Interviewer: The target is Phage integrase SAM-like domain-containing protein, from Chitinophaga skermanii.

Target sequence: MHTTIFKEIWQRDIMPLQGTTIKTQTRQLTNEIVAVTGTHLTRISSNHRESSIPYEKFEIVFNELLKNGTITRKQIDTLNKSIHPKIRAASIMMAVFVKVKGTHYIHETGELVWLDSF

Starting nanobody, numbered sequentially: QVQLQESGGGLVQAGGSLRLSCAASGSTFIIINMGWYRQAPGKEREFVAGINLNLDANYADSVKGRFTISRDNDTVYLQMNSLKPEDTAVYYCAAKLFRGGGTVNREIYWGQGTQVTVSS

Folding the sequences together gives this model.
């Protein structure tokens, strides 16, 4: 079940981002990750604005990444409109997913690739 | 069309070492995963070791601590130490490609195989 797999990835790779600073892939904008709970990730953007991104937005994006083997920021933005459409977070979500073990970001095409294992 | 060419197989006494190499050529796509499988007579092909673009390696339990996989661009190596007779098999290079813009990259490309024989 995809839900079980993403909860493990959330705990292993995303929750430890709390207290760190990460940068968006294209514009290298700084985001301070101030909280990661079982239900959301909260960050302070380079504009000094705090916002929270629900776990469910990350889960839908991860499921699409596994299904297609790849995902772009534009595709993340499209998926985000289907759930909590007022929360626009594609750039920070990509920056978070780049920290997930098993992903690889291709700067030339803007694609995040699920590398798989054999 | 990608071609995988293995080398380095042969006959070795138990406790010895071999180093396998596999060079990929003819690919216009990024090779996201490279690795090794093996198949002994009468048995199913089994995973040995893999390594991805981020150089994260993974191993079958039966070879952990004895085998080391490494990668340089589109060439993958398998250093096999402390070889045992049960390591005797045909070793196959494997690769997964990223086709870009696509939805599926599940296809595994295989080499022709190289024989490893470990005598007791």
């Amino acid at each position: 079940m995809h839900t079980t797999i993403f909860k493990e990835i959330w705990q292993r790779d995303i929750m430890p981002l709390q207290g760190t600073t990460i940068k968006t892939q294209t514009r290298q904008l700084t985001n301070e990750i101030v909280a990661v709970t079982g239900t959301h990730l909260t960050r302070i953007s380079s504009n000094h604005r705090e916002s929270s991104i629900p776990y469910e937005k990350f889960e839908i994006v991860f499921n699409e990444l596994l299904k297609n083997g790849t995902i772009t920021r534009k595709q993340i933005d499209t998926l985000n409109k289907s759930i909590h459409p007022k929360i626009r977070a594609a750039s920070i979500m990509m920056a978070v997913f780049v920290k997930v073990k098993g992903t690889h970001y291709i700067h030339e095409t803007g694609e995040l690739v699920w590398l798989d294992s054999f | 069309q990608v071609q995988l060419q293995e080398s380095g197989g042969g006959l070795v006494q138990a406790g010895g070492s071999l180093r396998l190499s596999c060079a990929a050529s003819g690919s216009t796509f990024i090779i996201i995963n490279m690795g090794w499988y093996r198949q002994a007579p009468g048995k199913e092909r089994e995973f040995v070791a893999g390594i991805n673009l981020n150089l994260d390696a993974n191993y079958a339990d039966s070879v952990k601590g004895r085998f080391t996989i490494s990668r340089d661009n589109d060439t993958v190596y398998l250093q096999m130490n402390s070889l045992k007779p049960e390591d005797t098999a045909v070793y196959y290079c494997a690769a997964k490609l990223f086709r870009g813009g696509g939805t599926v990259n599940r296809e595994i490309y295989w080499g022709q195989g190289t024989q490893v024989t470990v005598s007791s």

Designer: The structures and binding outcomes here are all computer predictions, and none is measured.

Interviewer: The first mutant changes the binder at N54D and N58R in CDR2, and G102Y in CDR3. What happens?

Designer: Binding is predicted to weaken sharply, with no reliable pose. Binder N54 had hydrogen-bonded to the target's H104 and T103 backbone. Aspartate lacks the amide's donor group, which may matter, but the three changes can't be separated.

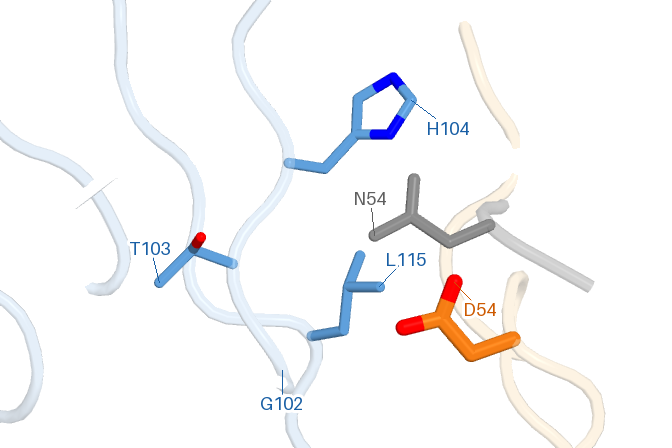
N54D near target T103, H104 and L115, with the old side chain gray, the new one orange and target residues blue. These views use one predicted model apiece and draw its polar contacts as dashes; some don't hold up in repeat predictions, and the text doesn't count them.

Interviewer: What about L53F in CDR2, with K96T and F98W in CDR3?

Designer: Together they are predicted to weaken binding greatly, leaving the pose uncertain. Threonine cannot replace binder K96's salt bridge to target D116. The larger rings may also fit poorly where L53 met target H104 and L115, and F98 met target I106, E111 and V113.

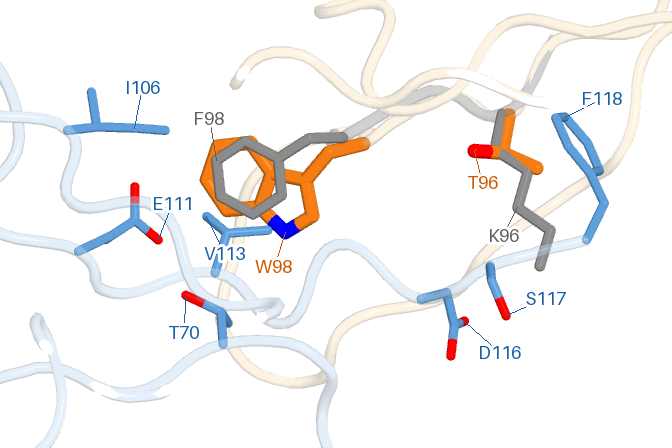
F98W and K96T laid onto the earlier pose, near target I106, E111, V113 and D116.

Interviewer: And N52D and A57T in CDR2, plus T103V in CDR3?

Designer: This mutant is predicted to strengthen binding and becomes the running best. Binder D52 still rests against target L115 and adds a hydrogen bond to S117, whose hydroxyl suits a carboxylate. Binder K96 trades its bond to the target's S117 backbone for one to D116's. Binder T57 makes no lasting contact and V103 only grazes target N68, so D52 is the likeliest contributor, though it isn't isolated.

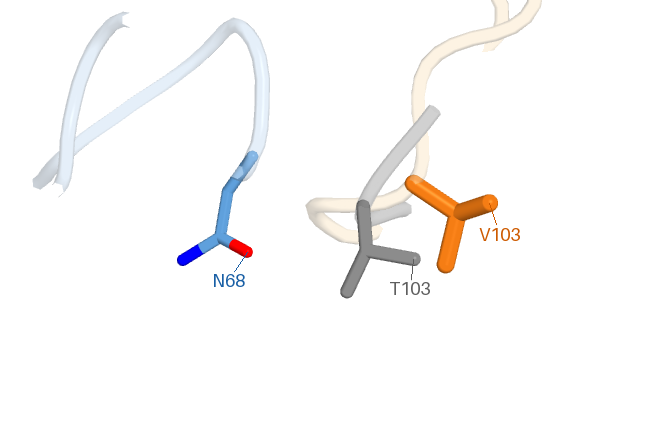
Binder T103V beside target N68.

Interviewer: How does it take N58P in CDR2 and A95V in CDR3?

Designer: The pair is predicted to weaken binding. Both binder positions had only brushed target F118; valine still does, while proline loses touch. That explains little, though proline might strain the binder's backbone.

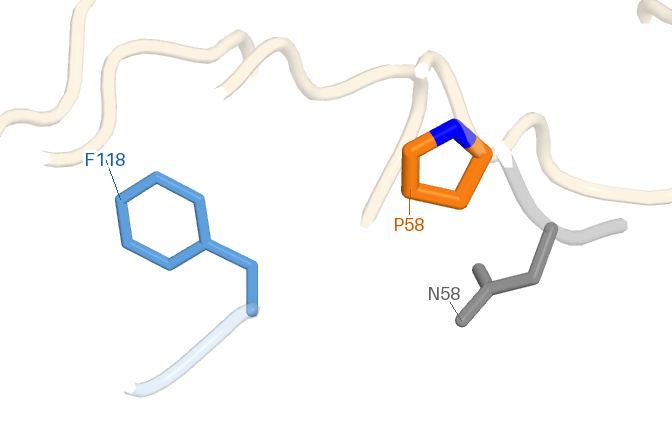
N58P near target F118.

Interviewer: What do G35D in CDR1 and D52E do?

Designer: They are predicted to weaken binding severely, and no convincing pose emerges. Binder position 35 lies by target F118, an unfavorable neighbor for a charge, and the longer glutamate may spoil D52's bond to target S117. Either could be responsible.

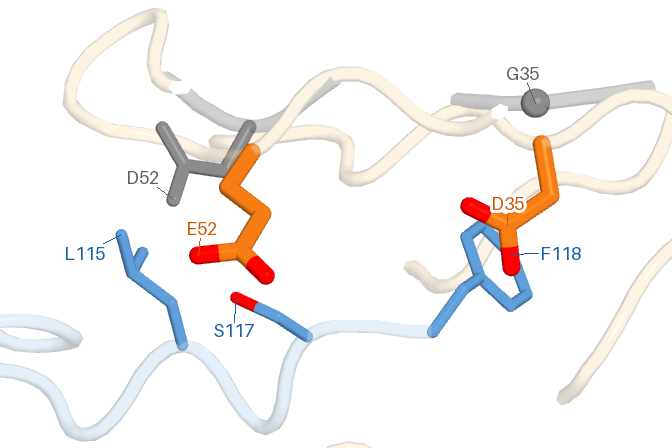
D52E and G35D laid onto the earlier pose, near target L115, S117 and F118.

Interviewer: And L53Q alone?

Designer: It is predicted to weaken binding. Glutamine gains a hydrogen bond to the target's Y105 backbone but gives up leucine's packing against H104 and L115. Neighbors rearrange too: binder N33 and N54 lose their bonds to the target's L115 backbone and H104, respectively. The site seems to prefer nonpolar packing to that extra bond.

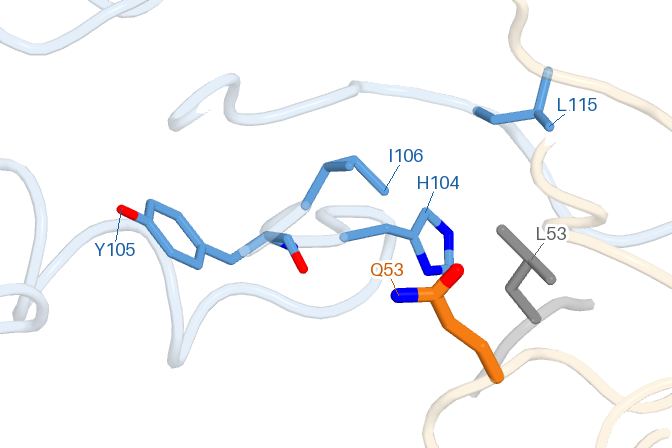
L53Q among target H104, Y105, I106 and L115.

Interviewer: What about G102L in CDR3?

Designer: Predicted binding is essentially unchanged, so the running best stays. Like glycine, leucine only skims target N68 and T70, and its added bulk finds no real purchase.

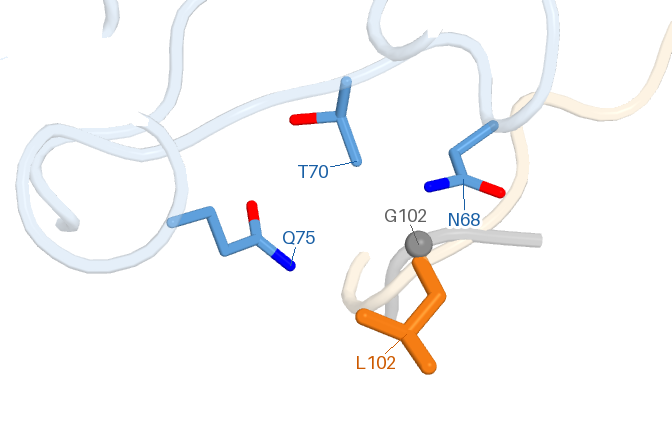
Binder G102L near target N68, T70 and Q75.

Interviewer: Does A95W make a difference?

Designer: It is predicted to weaken binding. Tryptophan touches target F118 as faintly as alanine did, so the contacts don't account for it. The valine mutant also fell behind, suggesting that a larger side chain here disturbs the binder itself.

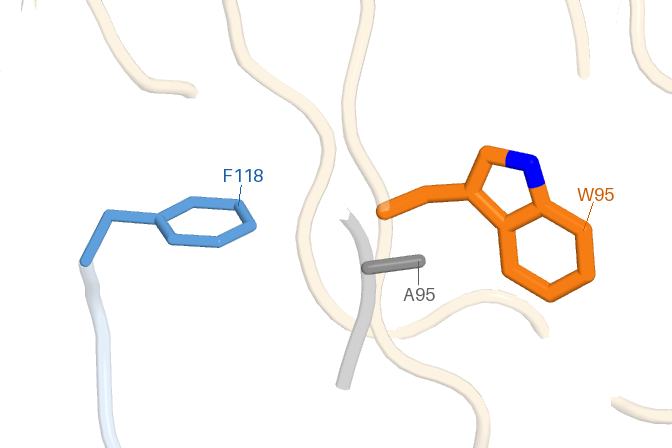
A95W near target F118.

Interviewer: Now D52T, L53N and K96N together?

Designer: Binding is predicted to weaken, and the pose shifts. Binder N96 lies against target L115 and F118, but the salt bridge to D116 is gone. Binder T52 moves to target H104 and loses the S117 bond, while N53 makes only glancing contact. Several anchors go at once, so no one change takes the blame.

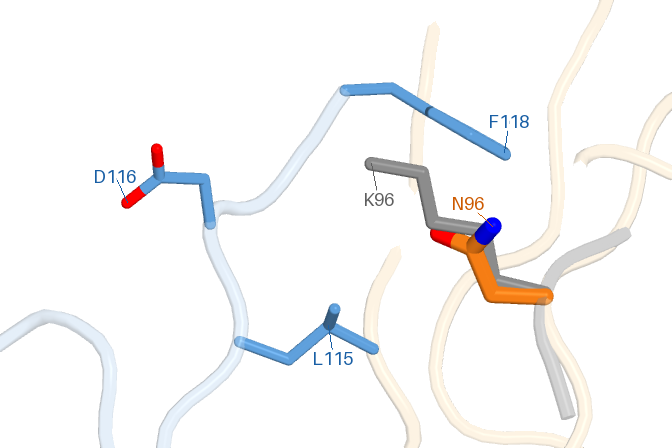
K96N near target L115, D116 and F118, with the old binder laid onto the new pose.

Interviewer: How about L53I with F98Y?

Designer: These are predicted to strengthen binding, and both join the running best. Isoleucine preserves the packing against target H104 and L115. Tyrosine keeps the ring against target T70, I106 and V113 and adds a hydrogen bond to E111, which binder G102's backbone now bonds to as well. Adding a hydroxyl while keeping the packing plausibly helps, though isoleucine may contribute.

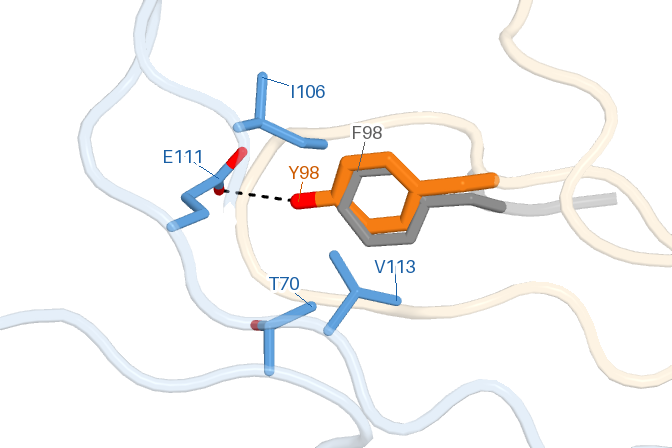
F98Y among target T70, I106, E111 and V113.

Interviewer: What comes of G35M, with D56E and N58I in CDR2?

Designer: The combination is predicted to weaken binding. Binder M35 and I58 both press against target F118, while E56 only grazes it and target K101. But binder N58's hydrogen bond to the F118 backbone, present in the running best, disappears. So do binder Y37's contact with that residue and N33's bond to target L115. The new bulk may displace better contacts.

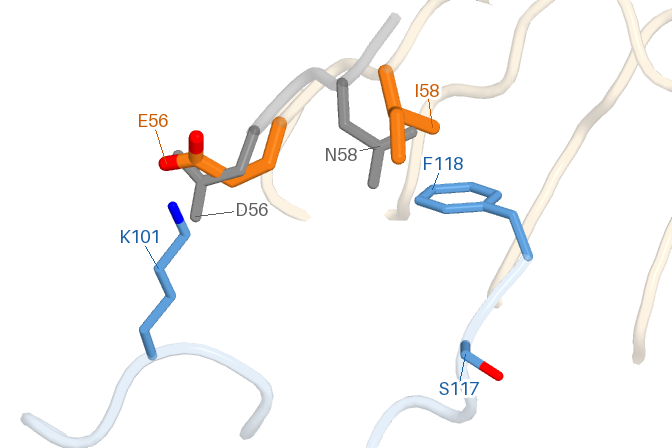
N58I and D56E near target K101, S117 and F118.

Interviewer: And G35Y by itself?

Designer: This is predicted to weaken binding drastically, with no dependable pose. All three mutants replacing this glycine have lost ground, so I infer that it leaves room for target F118.

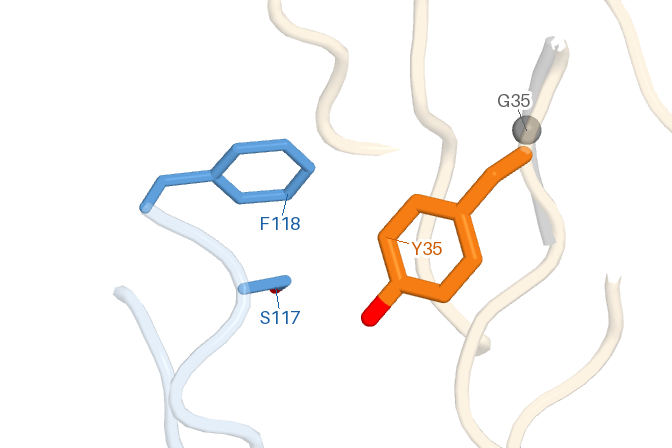
G35Y near target S117 and F118.

Interviewer: What does N33V in CDR1 do?

Designer: Valine is predicted to strengthen binding and is carried forward. Asparagine had hydrogen-bonded to the target's L115 backbone and touched F118. Valine gives up that bond but nestles against L115, S117 and F118. Between a leucine and a phenylalanine, a compact nonpolar side chain appears to be worth more.

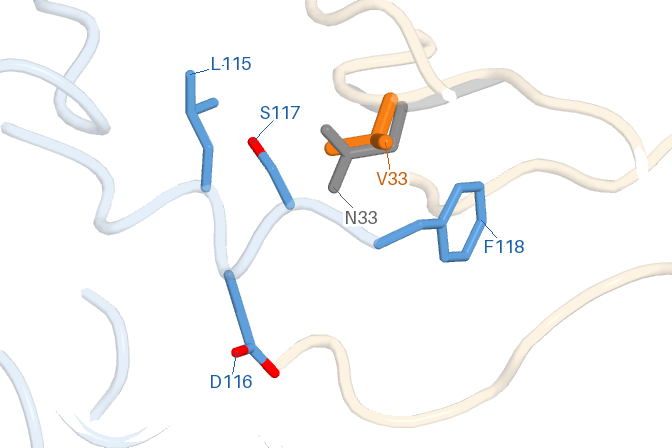
N33V beside target L115, D116, S117 and F118.

Interviewer: Next, T28S in CDR1 with G102P?

Designer: They are predicted to strengthen binding, giving a new running best. Binder position 28 has no stable contact either way. Proline loses glycine's backbone bond to target E111 but sits against N68. Binder V103 gains a backbone-to-backbone bond with target N68, and R106 bonds to the target's G69 backbone. Proline may hold the loop in a useful shape, though it isn't tested alone.

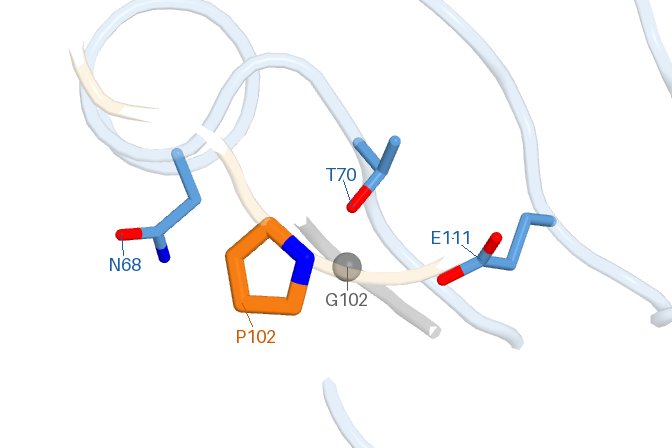
Binder G102P near target N68, T70 and E111.

Interviewer: And A94L, at the base of CDR3?

Designer: A large weakening of binding is predicted. Alanine had packed against target F118, but leucine makes no lasting contact. The binder also loses V33's contact with target L115, K96's with F118 and Y98's hydrogen bond to T109. Leucine is probably too big for the space, unsettling its neighbors.

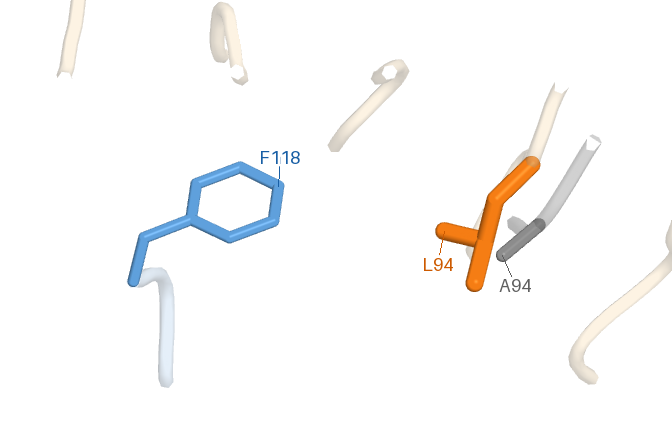
A94L near target F118.

Interviewer: What about I53S, K96E and P102Q?

Designer: The trio is predicted to weaken binding heavily, and no pose is trustworthy. Binder E96 would put a negative charge by target D116, where lysine made a salt bridge. Serine would probably lose the packing on target H104 and L115, and glutamine removes proline's rigidity. Any of these could contribute.

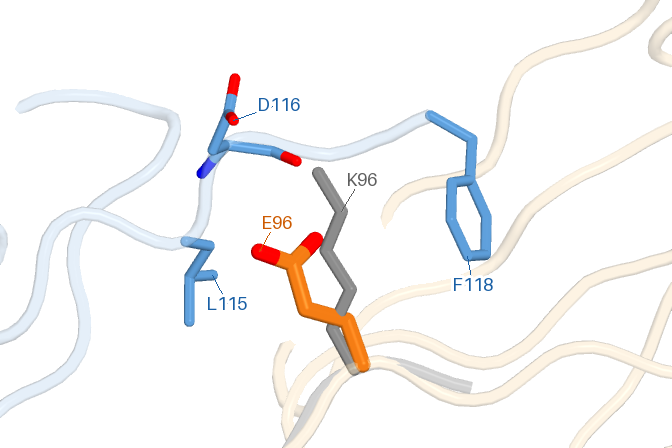
K96E laid onto the earlier pose, near target L115, D116 and F118.

Interviewer: How does I108G in CDR3 fare?

Designer: It is predicted to weaken binding by a wide margin. Isoleucine lay against target F118, and glycine has no side chain to do so. Binder P102 also loses its contact with target N68, suggesting that I108 both encloses the ring and supports the loop.

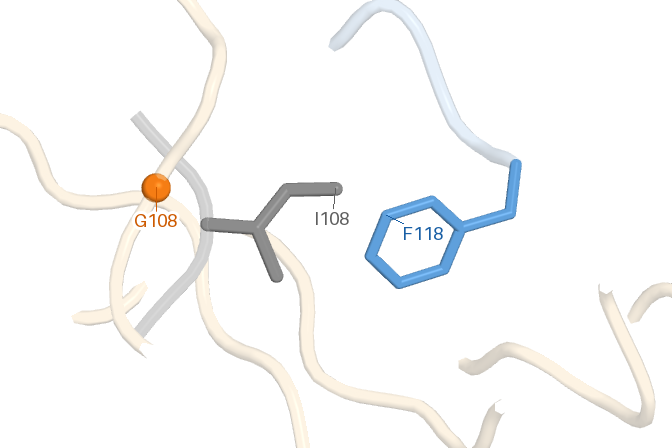
I108G near target F118.

Interviewer: Which design is best overall?

Designer: The one carrying T28S, N33V, N52D, L53I, A57T, F98Y, G102P and T103V. It is predicted to bind far more strongly than the start, with a confidently modelled interface.

Its sequence: QVQLQESGGGLVQAGGSLRLSCAASGSSFIIIVMGWYRQAPGKEREFVAGIDINLDTNYADSVKGRFTISRDNDTVYLQMNSLKPEDTAVYYCAAKLYRGGPVVNREIYWGQGTQVTVSS

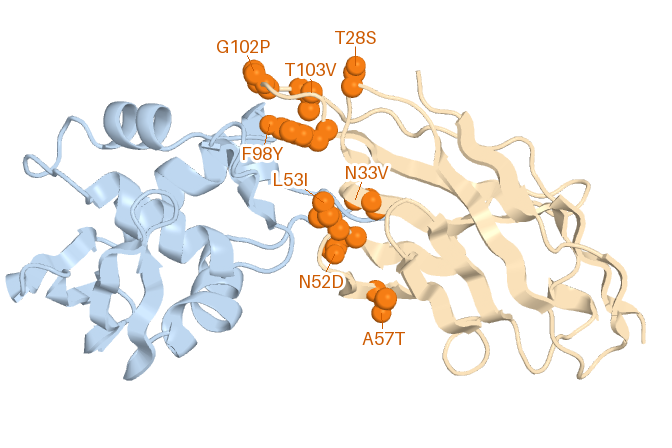
The whole final complex, target pale blue and binder pale orange, with side chains that differ from the start as orange spheres.

Interviewer: So what does this target want from a binder?

Designer: The predictions favor a fitted pocket for the target's terminal F118, lined by binder V33, Y37, F47, A94, K96 and I108. Target L115 and H104 suit aliphatic packing, with binder I32 and V33 on the leucine and I53 on both.

Around that, they favor well-placed polar partners: binder K96 for target D116, D52 for S117, N54 for H104 and the T103 backbone, and N58 for the F118 backbone. A tyrosine at binder 98 covers target I106 and V113 while bonding to T109 and E111. Proline at binder 102 accompanies extra CDR3 bonds to target N68 and G69.

They disfavor enlarging binder G35, A94 or A95, removing I108's side chain and putting a polar residue at 53. Every mutant that replaces K96 also has weaker predicted binding, though always alongside other changes.